# Shaping an antibody interface against human PPT2

The starting design was an antibody Fv, a pair of heavy and light variable domains totalling 235 residues, and it had no well-defined position on its target. That target was the human lysosomal thioesterase PPT2. All structures and binding outcomes described here were computed, not measured.

Target sequence: SYKPVIVVHGLFDSSYSFRHLLEYINETHPGTVVTVLDLFDGRESLRPLWEQVQGFREAVVPIMAKAPQGVHLICYSQGGLVCRALLSVMDDHNVDSFISLSSPQMGQYGDTDYLKWLFPTSMRSNLYRICYSPWGQEFSICNYWHDPHHDDLYLNASSFLALINGERDHPNATVWRKNFLRVGHLVLIGGPDDGVITPWQSSFFGFYDANETVLEMEEQLVYLRDSFGLKTLLARGAIVRCPMAGISHTAWHSNRTLYETCIEPWLS

Starting design: VH: QVQLVQSGAEVKKPGSSVKVSCKASGGTFSNYAISWVRQAPGQGLEYLGYIIPIYGTPNYNEKFKGRVTITADKSTSTAYMELSSLRSEDTAVYYCARGSKYFDWTPYYMDVWGQGTMVTVSS VL: DVVMTQSPLSLPVTLGQPASISCRSSQSLVHSDGNTYLYWFQQRPGQSPRRLIYKVSNRDSGVPDRFSGSGSGTDFTLKISRVEAEDVGVYYCMQGTYWPPTFGQGTKLEIK

A model of the two together, with the target as the first chain:
């Protein structure tokens, strides 16, 4: 039988969005127990990411306890950051495949409709003034805002991303790295036509330097220092990179070719 | 390696103000919480407030209710605490303390302390 | 504000003997992130305070292993397994879970 699958949604999202993904899993892996966590739906997805991590942690514990052979995580967009933090804070997780579905793993530096809805006069060049304030950090979106032109503010103000990336010293960093390294596979999915994640390479732990040139994962300081385990995972052969063109941000969980190519092989 | 050096002792009259400085050396300044704590002679420790210089906005203990002002000058790596409307019970040693590089939900780690500044309020 | 109550307030101890200082909070110090922000400071005569223990039980670098912290929720303890002459001073607990941070009254440790 197949390991249970836990699905974690993104910003302004809910469990309904994954109905096609559920159908694909049922067709290729019949009998798989799939739980789409129905927490922090819609506007509640704007709550601070550490609050969301705590809530999702409480929800996954009984599911993992019932599956001693392990579970898989499929985590979409903002949900991929929730899941990565979850794997760091849980010393008893039994996740085999962590499937990161177009998640801004190294952060976001792009204008979006919901940012304009929240902050109508802001542009990516000035959003750091809001996001790198204590008030701004009360919004999940700002917890992973990463302005490459104000890196000192990011490093000091980020209450979430800079911490889980090990970009700022943290007494739990060694334990978080140890916990994260217990994952069997890290499956990174994303593509150039996403349209929301900026740069799209953030889904593969790539990001802008100060000149907005994208540096790939292996050029990032967090990789080179192995701050939370990326270098170790890559050396183990545990990182799978699955880029796919032609898929917009809202289509990752409803594209059959994407599922068959990038997700299905990792749902043992 | 990080050192905090405070300004010298002061004698003040009731009703006046005092401004104590705290200069940091041996590391980056702007991204550490600078806390202010006082100790009346023979008494315990009392927290006044903090600033994280990169934010620029301090947070104050309500007990001091508009009498305390905490600021920072990033160009000189110096934090300041000003206490106004001084009373005799404000006679104390005033300490600055630096929070850890570590950022958790609370910036009160205070792992490096200044030498203290005696402020005497006498009529 | 969270009230921190230390006992005893005065602790005469014979050199080489253990010492134990109690600290109790008026409410649980468990933060929403799961951590407990309880600290212990030592102030030797004429000196600035020095942090000994952070987050209940973690010794700072350079703190001798004869110092240990323990506890949970509202009740915390600092222990010195064998008191040495250099341990003379005042010990404070502090909570950092709730704004503002608050200290206990202090425990004066003296050699008998």
């Amino acid at each position: 039988s197949y390991k249970p699958v836990i699905v974690v949604h993104g910003l302004f999202d809910s469990s309904y969005s994954f109905r096609h993904l559920l159908e694909y899993i049922n067709e290729t892996h019949p009998g798989t127990v799939v739980t789409v966590l129905d927490l922090f739906d819609g506007r509640e997805s704007l709550r601070p990411l550490w609050e969301q991590v705590q809530g999702f942690r409480e929800a996954v514990v009984p599911i993992m306890a019932k599956a001693p052979q392990g579970v898989h995580l499929i985590c979409y967009s903002q949900g991929g950051l929730v899941c990565r933090a979850l794997l760091s804070v849980m010393d008893d997780h039994n996740v085999d495949s962590f499937i990161s579905l177009s998640s801004p793993q190294m952060g976001q530096y792009g204008d979006t409709d919901y940012l304009k809805w929240l902050f109508p006069t802001s542009m990516r060049s000035n959003l750091y003034r809001i996001c790198y304030s204590p008030w701004g950090q009360e919004f999940s979106i700002c917890n992973y805002w990463h302005d490459p032109h104000h890196d000192d503010l990011y490093l000091n103000a980020s209450s979430f991303l800079a911490l889980i990336n090990g970009e700022r010293d943290h007494p739990n960093a060694t334990v978080w790295r140890k916990n994260f390294l217990r994952v069997g596979h890290l499956v990174l999915i994303g593509g150039p036509d996403d349209g929301v994640i900026t740069p799209w390479q953030s889904s593969f732990f790539g990001f802008y330097d100060a000149n907005e040139t994208v540096l790939e994962m292996e050029e990032q300081l967090v990789y080179l220092r192995d701050s939370f385990g990326l270098k170790t995972l890559l050396a183990r052969g545990a990182i799978v990179r699955c880029p796919m063109a032609g898929i917009s941000h809202t289509a990752w969980h409803s594209n059959r070719t994407l599922y068959e190519t990038c997700i299905e092989p990792w749902l043992s | 390696q990080v050192q905090l050096v405070q300004s010298g002792a002061e004698v003040k009259k009731p009703g006046s103000s005092v401004k104590v400085s705290c200069k940091a050396s041996g590391g980056t300044f702007s991204n550490y919480a600078i806390s202010w704590v006082r100790q009346a002679p023979g008494q315990g420790l009392e927290y006044l407030g903090y600033i994280i210089p990169i934010y620029g906005t301090p947070n104050y203990n309500e007990k001091f209710k508009g009498r305390v002002t905490i600021t920072a000058d990033k160009s000189t790596s110096t934090a300041y605490m000003e206490l106004s409307s001084l009373r005799s019970e404000d006679t104390a040693v005033y300490y600055c303390a630096r929070g850890s590089k570590y950022f958790d939900w609370t910036p009160y780690y205070m792992d490096v302390w200044g030498q203290g500044t005696m402020v005497t309020v006498s009529s | 504000d969270v009230v921190m109550t230390q006992s005893p307030l005065s602790l005469p101890v014979t050199l080489g003997q253990p010492a134990s200082i109690s600290c109790r909070s008026s409410q649980s110090l468990v933060h929403s992130d799961g951590n407990t922000y309880l600290y212990w400071f030592q102030q030797r005569p004429g000196q600035s305070p020095r942090r000994l223990i952070y987050k209940v039980s973690n010794r700072d670098s350079g703190v001798p292993d004869r110092f240990s912290g323990s506890g949970s929720g509202t009740d915390f303890t600092l222990k010195i397994s064998r008191v040495e002459a250099e341990d003379v001073g005042v010990y404070y607990c502090m909570q950092g879970t709730y704004w503002p941070p608050t200290f206990g009254q202090g425990t004066k440790l003296e050699i008998k």

Residues are numbered sequentially along each chain, not by an antibody convention, and the binding loops are called CDRs. Each design was made by editing the template, meaning the best design up to that point.

## Heavy CDR2 and the light-chain loops

Design 1 put alanine in place of heavy Pro58 and glutamate in place of light Ser32. With the template's position uncertain, neither old residue had an identifiable partner. Predicted binding remained just as poor, and the template was unchanged. The edited antibody also failed to settle on PPT2, leaving no contacts to interpret.

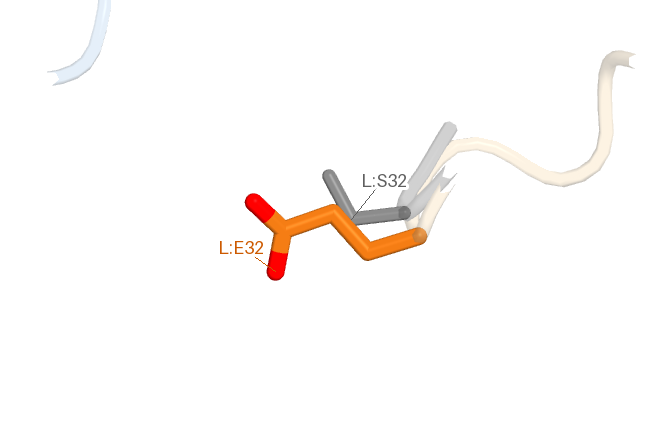
Glutamate in place of light Ser32, with the old binder laid onto the new pose, the old side chain gray and the new one orange; target residues, blue in close-ups, are too distant to appear here. Throughout, dashed lines are the polar contacts of just the one model drawn; the text follows the consensus of the predictions, so the two can differ.

Design 2 combined glutamate in place of heavy Ile54, alanine in place of heavy Pro58 and arginine in place of light Tyr98. Again, the old residues had no reliable contacts. Predicted binding was far stronger, and this design became the template.

The antibody now had a defined position, although the edited residues hardly met the target. Heavy Ala58 grazed target Met244 and Thr257, light Arg98 brushed target Asp193, and heavy Glu54 had no consistent partner. A change in loop shape or charge may have helped, but such faint contacts did not explain the gain or single out an edit.

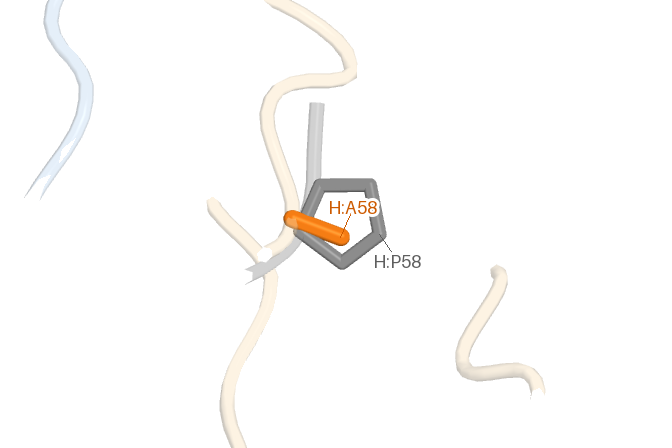
Alanine in place of heavy Pro58, with the old binder laid onto the new pose and no target residue near enough to draw.

Design 3 had isoleucine in place of both heavy Glu54 and heavy Thr57, and tyrosine in place of light Arg98. Of these, only Thr57 had been closely engaged: it lay against target Cys242, Pro243 and Met244 and hydrogen-bonded to the Pro243 backbone. The calculation strongly disfavored the design, and the edits were dropped. The antibody no longer had a reliable position. Isoleucine lacks threonine's hydroxyl, so a lost hydrogen bond was one possible cause, though the other edits could also have mattered.

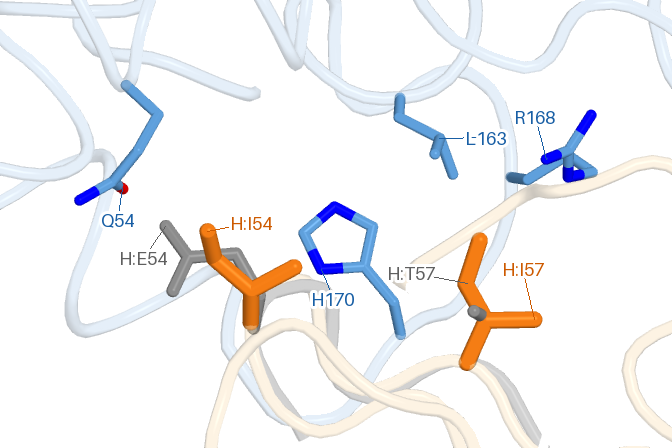
Isoleucine in place of heavy Thr57 and Glu54, with the old binder laid onto the new pose, beside target Gln54, Leu163, Arg168 and His170.

Design 4 used aspartate in place of heavy Glu54, which had no regular partner, and tyrosine in place of light Arg98, which just reached target Asp193. Predicted binding was much weaker, so the template stayed. Here too the placement became uncertain. Aspartate preserved the negative charge at heavy position 54, suggesting that either side-chain length there or arginine's attraction to target Asp193 mattered in this template.

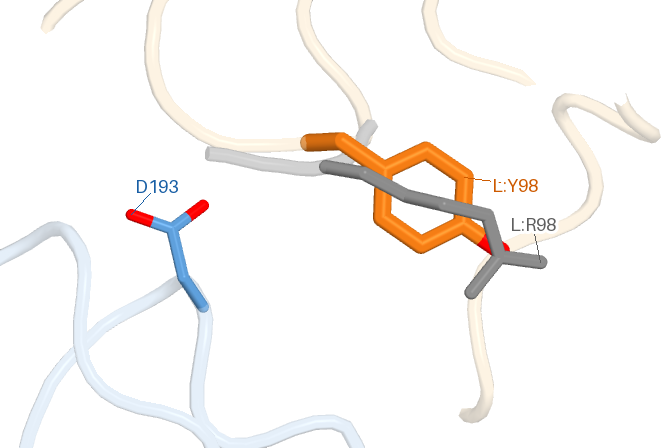
Tyrosine in place of light Arg98, near target Asp193.

In design 5, arginine stood in place of heavy Tyr50 and asparagine in place of light Ser32. The tyrosine had rested on target Ala245 and hydrogen-bonded to its backbone, while the serine had bonded to target Thr198. Expected affinity was about the same, and the edits were not kept.

Heavy Arg50 only skimmed target Met244 and Ala245, but light Asn32 kept the Thr198 bond and also met target Gly195, bonding to its backbone. Elsewhere, heavy Asn59 settled against target Met244 and Ala245, while heavy Thr57 and Tyr102 lost their packing with target Pro243. The gains and losses plausibly cancelled.

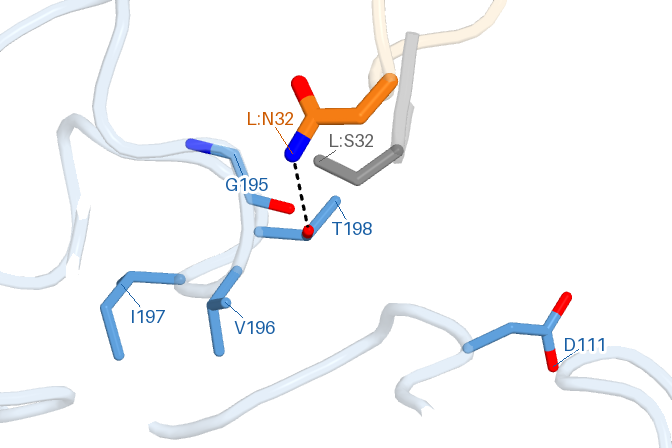
Asparagine in place of light Ser32, with target Asp111, Gly195, Val196, Ile197 and Thr198.

Design 6 put isoleucine in place of heavy Glu54, aspartate in place of heavy Asn59 and tyrosine in place of light Arg98. The main contact among the old residues was a hydrogen bond from Asn59 to the backbone of target Ala245. These edits were predicted to destabilize the complex greatly and were discarded. No dependable pose remained. Charged aspartate cannot donate a hydrogen bond as asparagine's amide can, but the other two edits had also appeared in design 3, so the cause was unresolved.

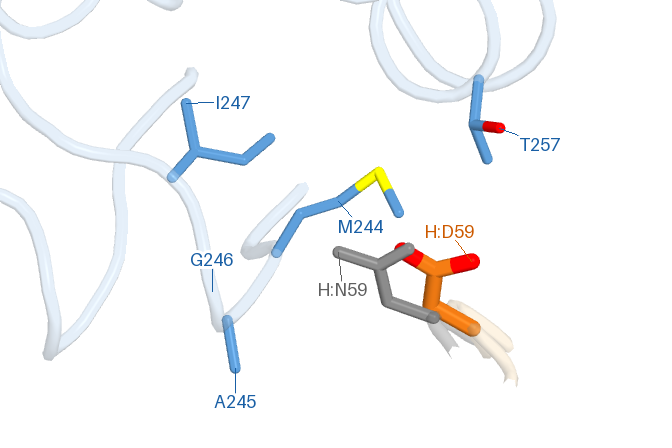
Aspartate in place of heavy Asn59, with target Met244, Ala245, Gly246, Ile247 and Thr257.

## Heavy CDR3 and its surroundings

Design 7 carried arginine in place of heavy Ser30, tryptophan in place of heavy Tyr102, serine in place of heavy Trp105 and tyrosine in place of light Arg98. Tyr102 had leaned on target Pro243, and Trp105 on target Pro192 and Trp200. Ser30 had no lasting contact, and Arg98 had only its light touch on target Asp193. The calculation favored the combination, which became the template.

Heavy Trp102 spanned target Trp200, Phe204 and Pro243, and heavy Ile52 also closed against Pro243. Heavy Ser105 merely brushed target Trp200, light Tyr98 did the same with target Asp193, and heavy Arg30 stayed unengaged. The broad indole ring at heavy position 102 probably suited this nonpolar patch, perhaps helped by the smaller residue at 105, although neither edit was tested alone. Light Arg98 was evidently dispensable in this setting.

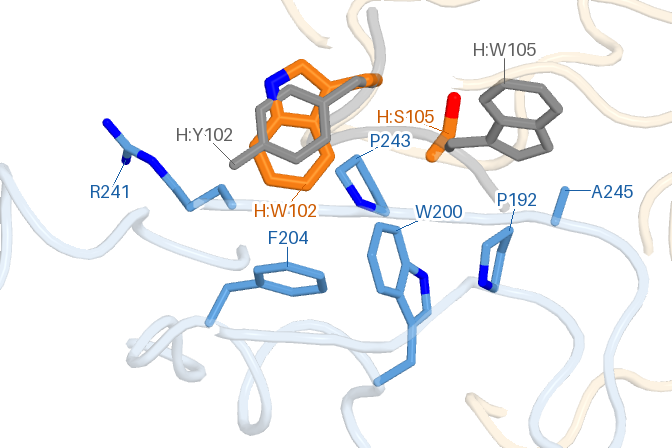
Tryptophan in place of heavy Tyr102 and serine in place of heavy Trp105, with target residues including Pro192, Trp200, Phe204 and Pro243.

Design 8 put serine in place of the unengaged heavy Arg30 and glycine in place of heavy Asp104, which had grazed target Gln201. The pair was expected to enhance affinity and was carried forward.

The backbone of heavy Gly104 now hydrogen-bonded to target Gln201. Heavy Phe103 left target Gln201 and Val214 for Pro192, heavy Lys101 formed a salt bridge with target Glu216, and heavy Thr57 reached target Thr261. Glycine permits backbone angles that other residues resist, which may have let the loop settle differently.

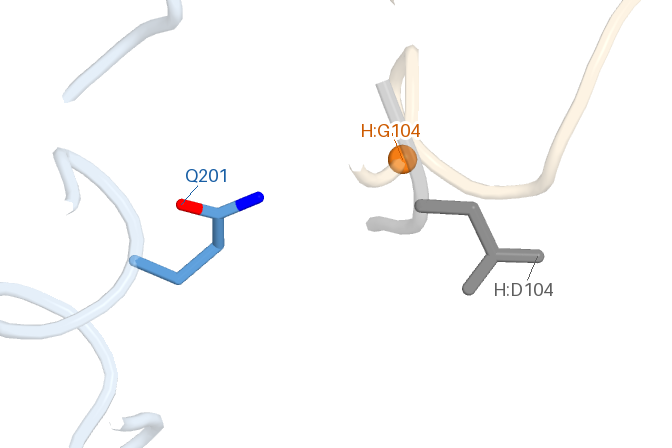
Glycine in place of heavy Asp104, beside target Gln201.

Design 9 had tyrosine in place of heavy Asn59 and aspartate in place of heavy Gly104. The old residues had hydrogen-bonded to target Ala245 and Gln201, respectively. Predicted binding was far weaker, and the template stood. The antibody lost its defined placement, possibly because a bulky ring and a less flexible backbone disturbed both loops at once.

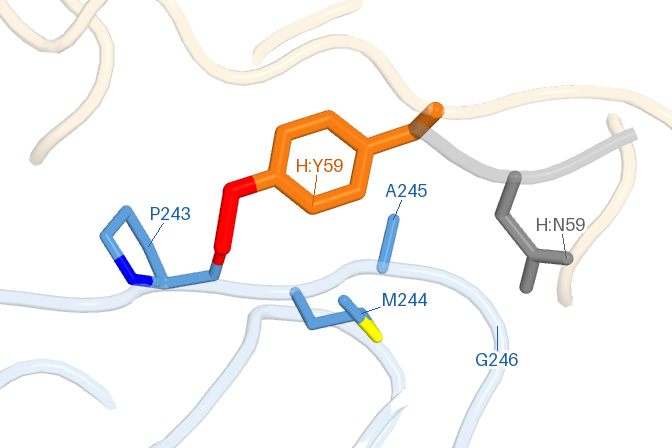
Tyrosine in place of heavy Asn59, with target Pro243, Met244, Ala245 and Gly246.

Design 10 paired serine in place of heavy Asn31, which had no consistent partner, with aspartate in place of heavy Gly104, which bonded to target Gln201. The edits were expected to reduce affinity sharply and were set aside.

Heavy Ser31 remained unengaged, while heavy Asp104 only skimmed target Trp200 and Gln201. Heavy Phe103 returned from target Pro192 to Gln201 and Val214, and the salt bridge from heavy Lys101 to target Glu216 disappeared. This reversal of the loop rearrangement made position 104 the likelier cause.

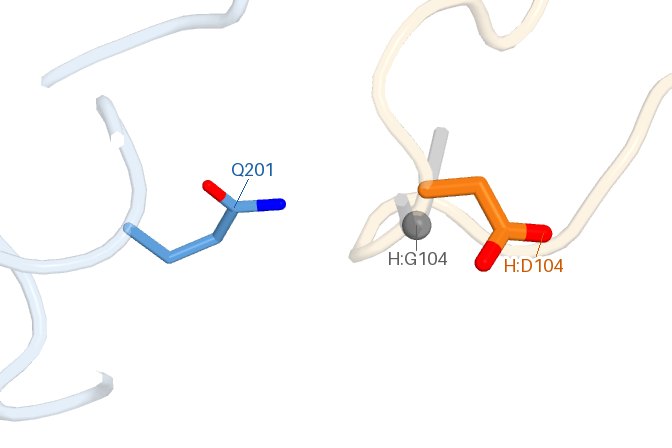
Aspartate in place of heavy Gly104 in design 10, beside target Gln201.

Design 11 also put aspartate in place of heavy Gly104, this time with leucine in place of light Pro101, a residue without steady target contact. It was heavily disfavored by the calculation and was not retained. Light Leu101 found no partner, and heavy Asp104 again made only glancing contact. Heavy Lys101 lost its salt bridge, and heavy Phe103 exchanged target Pro192 and Ala245 for Glu216. The pattern again suggested position 104, although removing a proline could also have reshaped light CDR3.

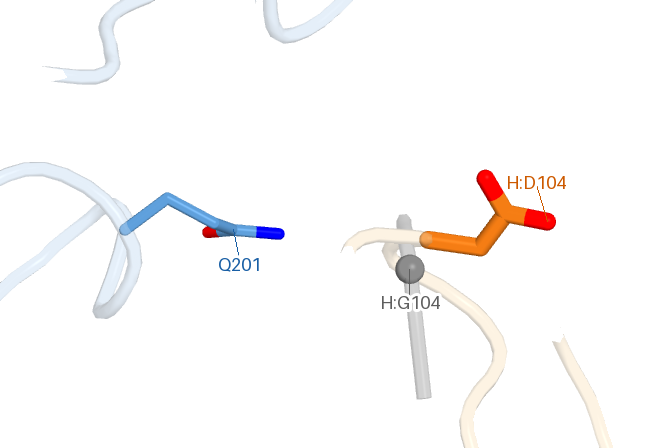
Aspartate in place of heavy Gly104 in design 11, beside target Gln201.

Design 12 joined aspartate in place of heavy Gly104 with phenylalanine in place of heavy Tyr108. The tyrosine had lain against target Asp193 and Ala245 and hydrogen-bonded to Asp193. Together the edits were predicted to destabilize the complex severely, leaving the template as it was. No clear pose survived. Phenylalanine has no hydroxyl to offer a carboxylate, which may have compounded the loss of the glycine.

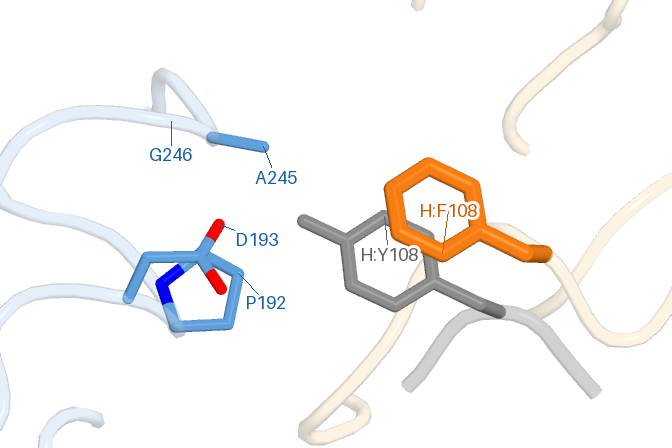
Phenylalanine in place of heavy Tyr108, with target Pro192, Asp193, Ala245 and Gly246.

## The CDR1 loops and heavy CDR2

Design 13 had tyrosine in place of heavy Ala33, aspartate in place of heavy Gly104, arginine in place of light His31 and aspartate in place of light Asn35. His31 had hydrogen-bonded to the backbone of target Pro192, and Gly104 to target Gln201. The other two had no regular partners. Predicted binding was stronger, and all four edits passed into the template.

Light Arg31 kept the bond to target Pro192 and added a salt bridge with target Asp193, while heavy Tyr33 rested on target Ala245. Light Asp35 made no lasting contact. Heavy Asp104 still only grazed the target, and heavy Lys101 again lost its salt bridge. The new charge pair and aromatic packing probably outweighed that cost, so glycine at heavy position 104 was not essential.

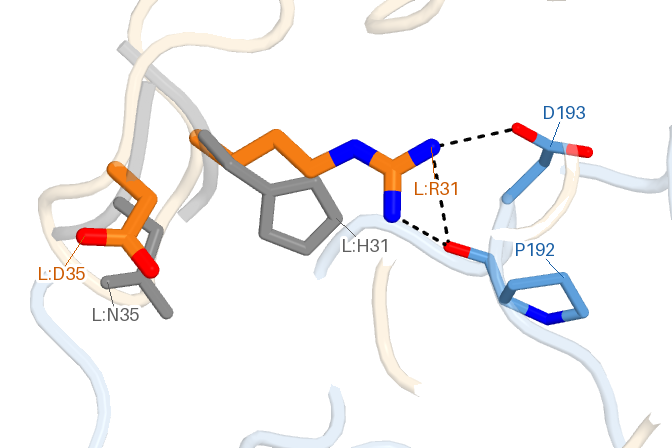
Arginine in place of light His31 and aspartate in place of light Asn35, with target Pro192 and Asp193.

Design 14 made a single edit, glutamine in place of heavy Tyr55, which had lain against target Arg241 and Pro243. It was expected to reduce affinity, and the tyrosine was kept. Heavy Gln55 still met Pro243 but no longer covered Arg241. Heavy Thr57 also lost its packing with target Met244, and light Ser32 its backbone hydrogen bond with target Asp111. A flat ring probably offered the arginine and proline a better surface than a flexible amide side chain could.

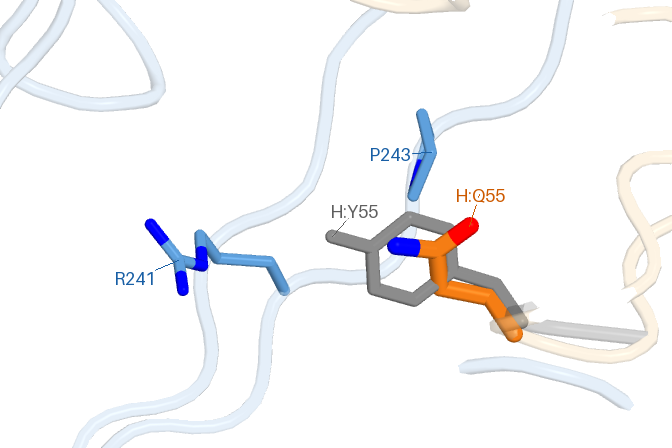
Glutamine in place of heavy Tyr55, with target Arg241 and Pro243.

Design 15 put serine in place of heavy Gly56, which had no steady partner, and tyrosine in place of light Ser32, which had hydrogen-bonded to target Thr198 and, backbone to backbone, to target Asp111. Predicted binding was probably weaker, and the template was retained.

Light Tyr32 lay on target Gly195 and Val196 and bonded to the backbone of target Ile197, but the serine's bonds were gone, as was the bond from light Asp33 to target Arg124. Heavy Ser56 just reached target Thr261. The added packing may not have repaid the lost polar contacts.

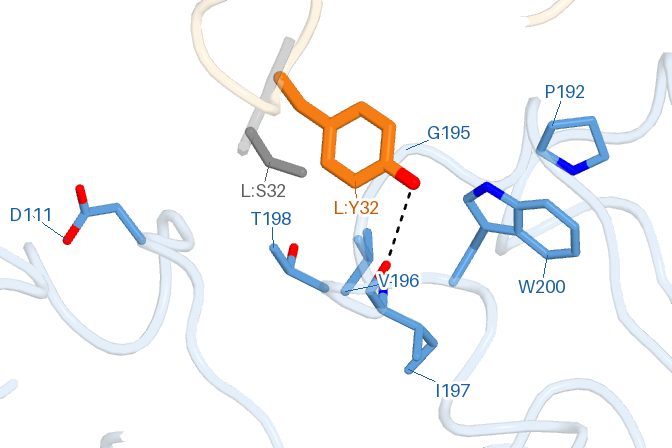
Tyrosine in place of light Ser32, with target residues including Asp111, Gly195, Val196, Ile197 and Thr198.

## The whole interface

Design 13 was the best overall, with a confidently modelled interface and far stronger predicted binding than the start. The edits it retained were heavy Tyr33, Glu54, Ala58, Trp102 and Ser105, and light Arg31 and Asp35.

Final design: VH: QVQLVQSGAEVKKPGSSVKVSCKASGGTFSNYYISWVRQAPGQGLEYLGYIIPEYGTANYNEKFKGRVTITADKSTSTAYMELSSLRSEDTAVYYCARGSKWFDSTPYYMDVWGQGTMVTVSS VL: DVVMTQSPLSLPVTLGQPASISCRSSQSLVRSDGDTYLYWFQQRPGQSPRRLIYKVSNRDSGVPDRFSGSGSGTDFTLKISRVEAEDVGVYYCMQGTYWPPTFGQGTKLEIK

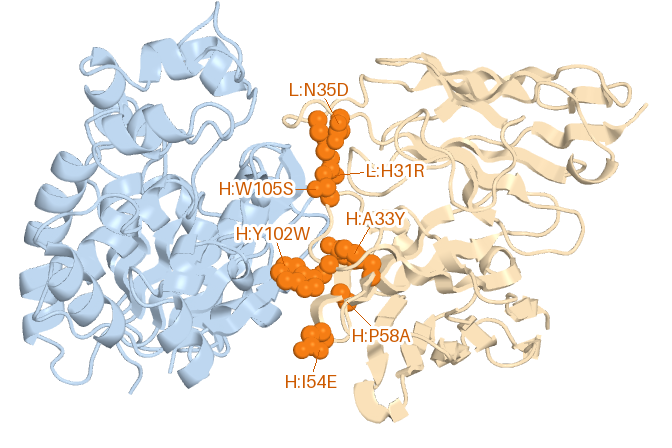
The final complex, with PPT2 pale blue, the antibody pale orange and the side chains that differ from the start as orange spheres.

The predictions favored aromatic side chains over the target's nonpolar surfaces. Heavy Trp102 covered target Trp200, Phe204, Arg241 and Pro243, and heavy Tyr55, the one residue tested alone, shared the last two. Heavy Tyr33 and Tyr50 met target Ala245, while heavy Phe103 lay along target Val214 to Glu216.

Around those rings, the favored designs had compact hydrogen-bonding residues: heavy Thr57 and Asn59 for the backbone of target Pro243 and Ala245, heavy Ser105 for target Gln201, and light Ser32 for target Asp111 and Thr198. The acidic target Asp193 was best matched by a positive charge from light Arg31 and a hydroxyl from heavy Tyr108.

The calculations argued against trading the ring at heavy position 55 for glutamine. With less certainty, since those edits came in groups, they also disfavored removing the hydroxyls at heavy positions 57 and 108, replacing heavy Asn59, or putting a bulky ring at light position 32. Heavy position 104 depended on context: once glycine was there, a return to aspartate was favored only alongside new contacts to target Asp193 and Ala245.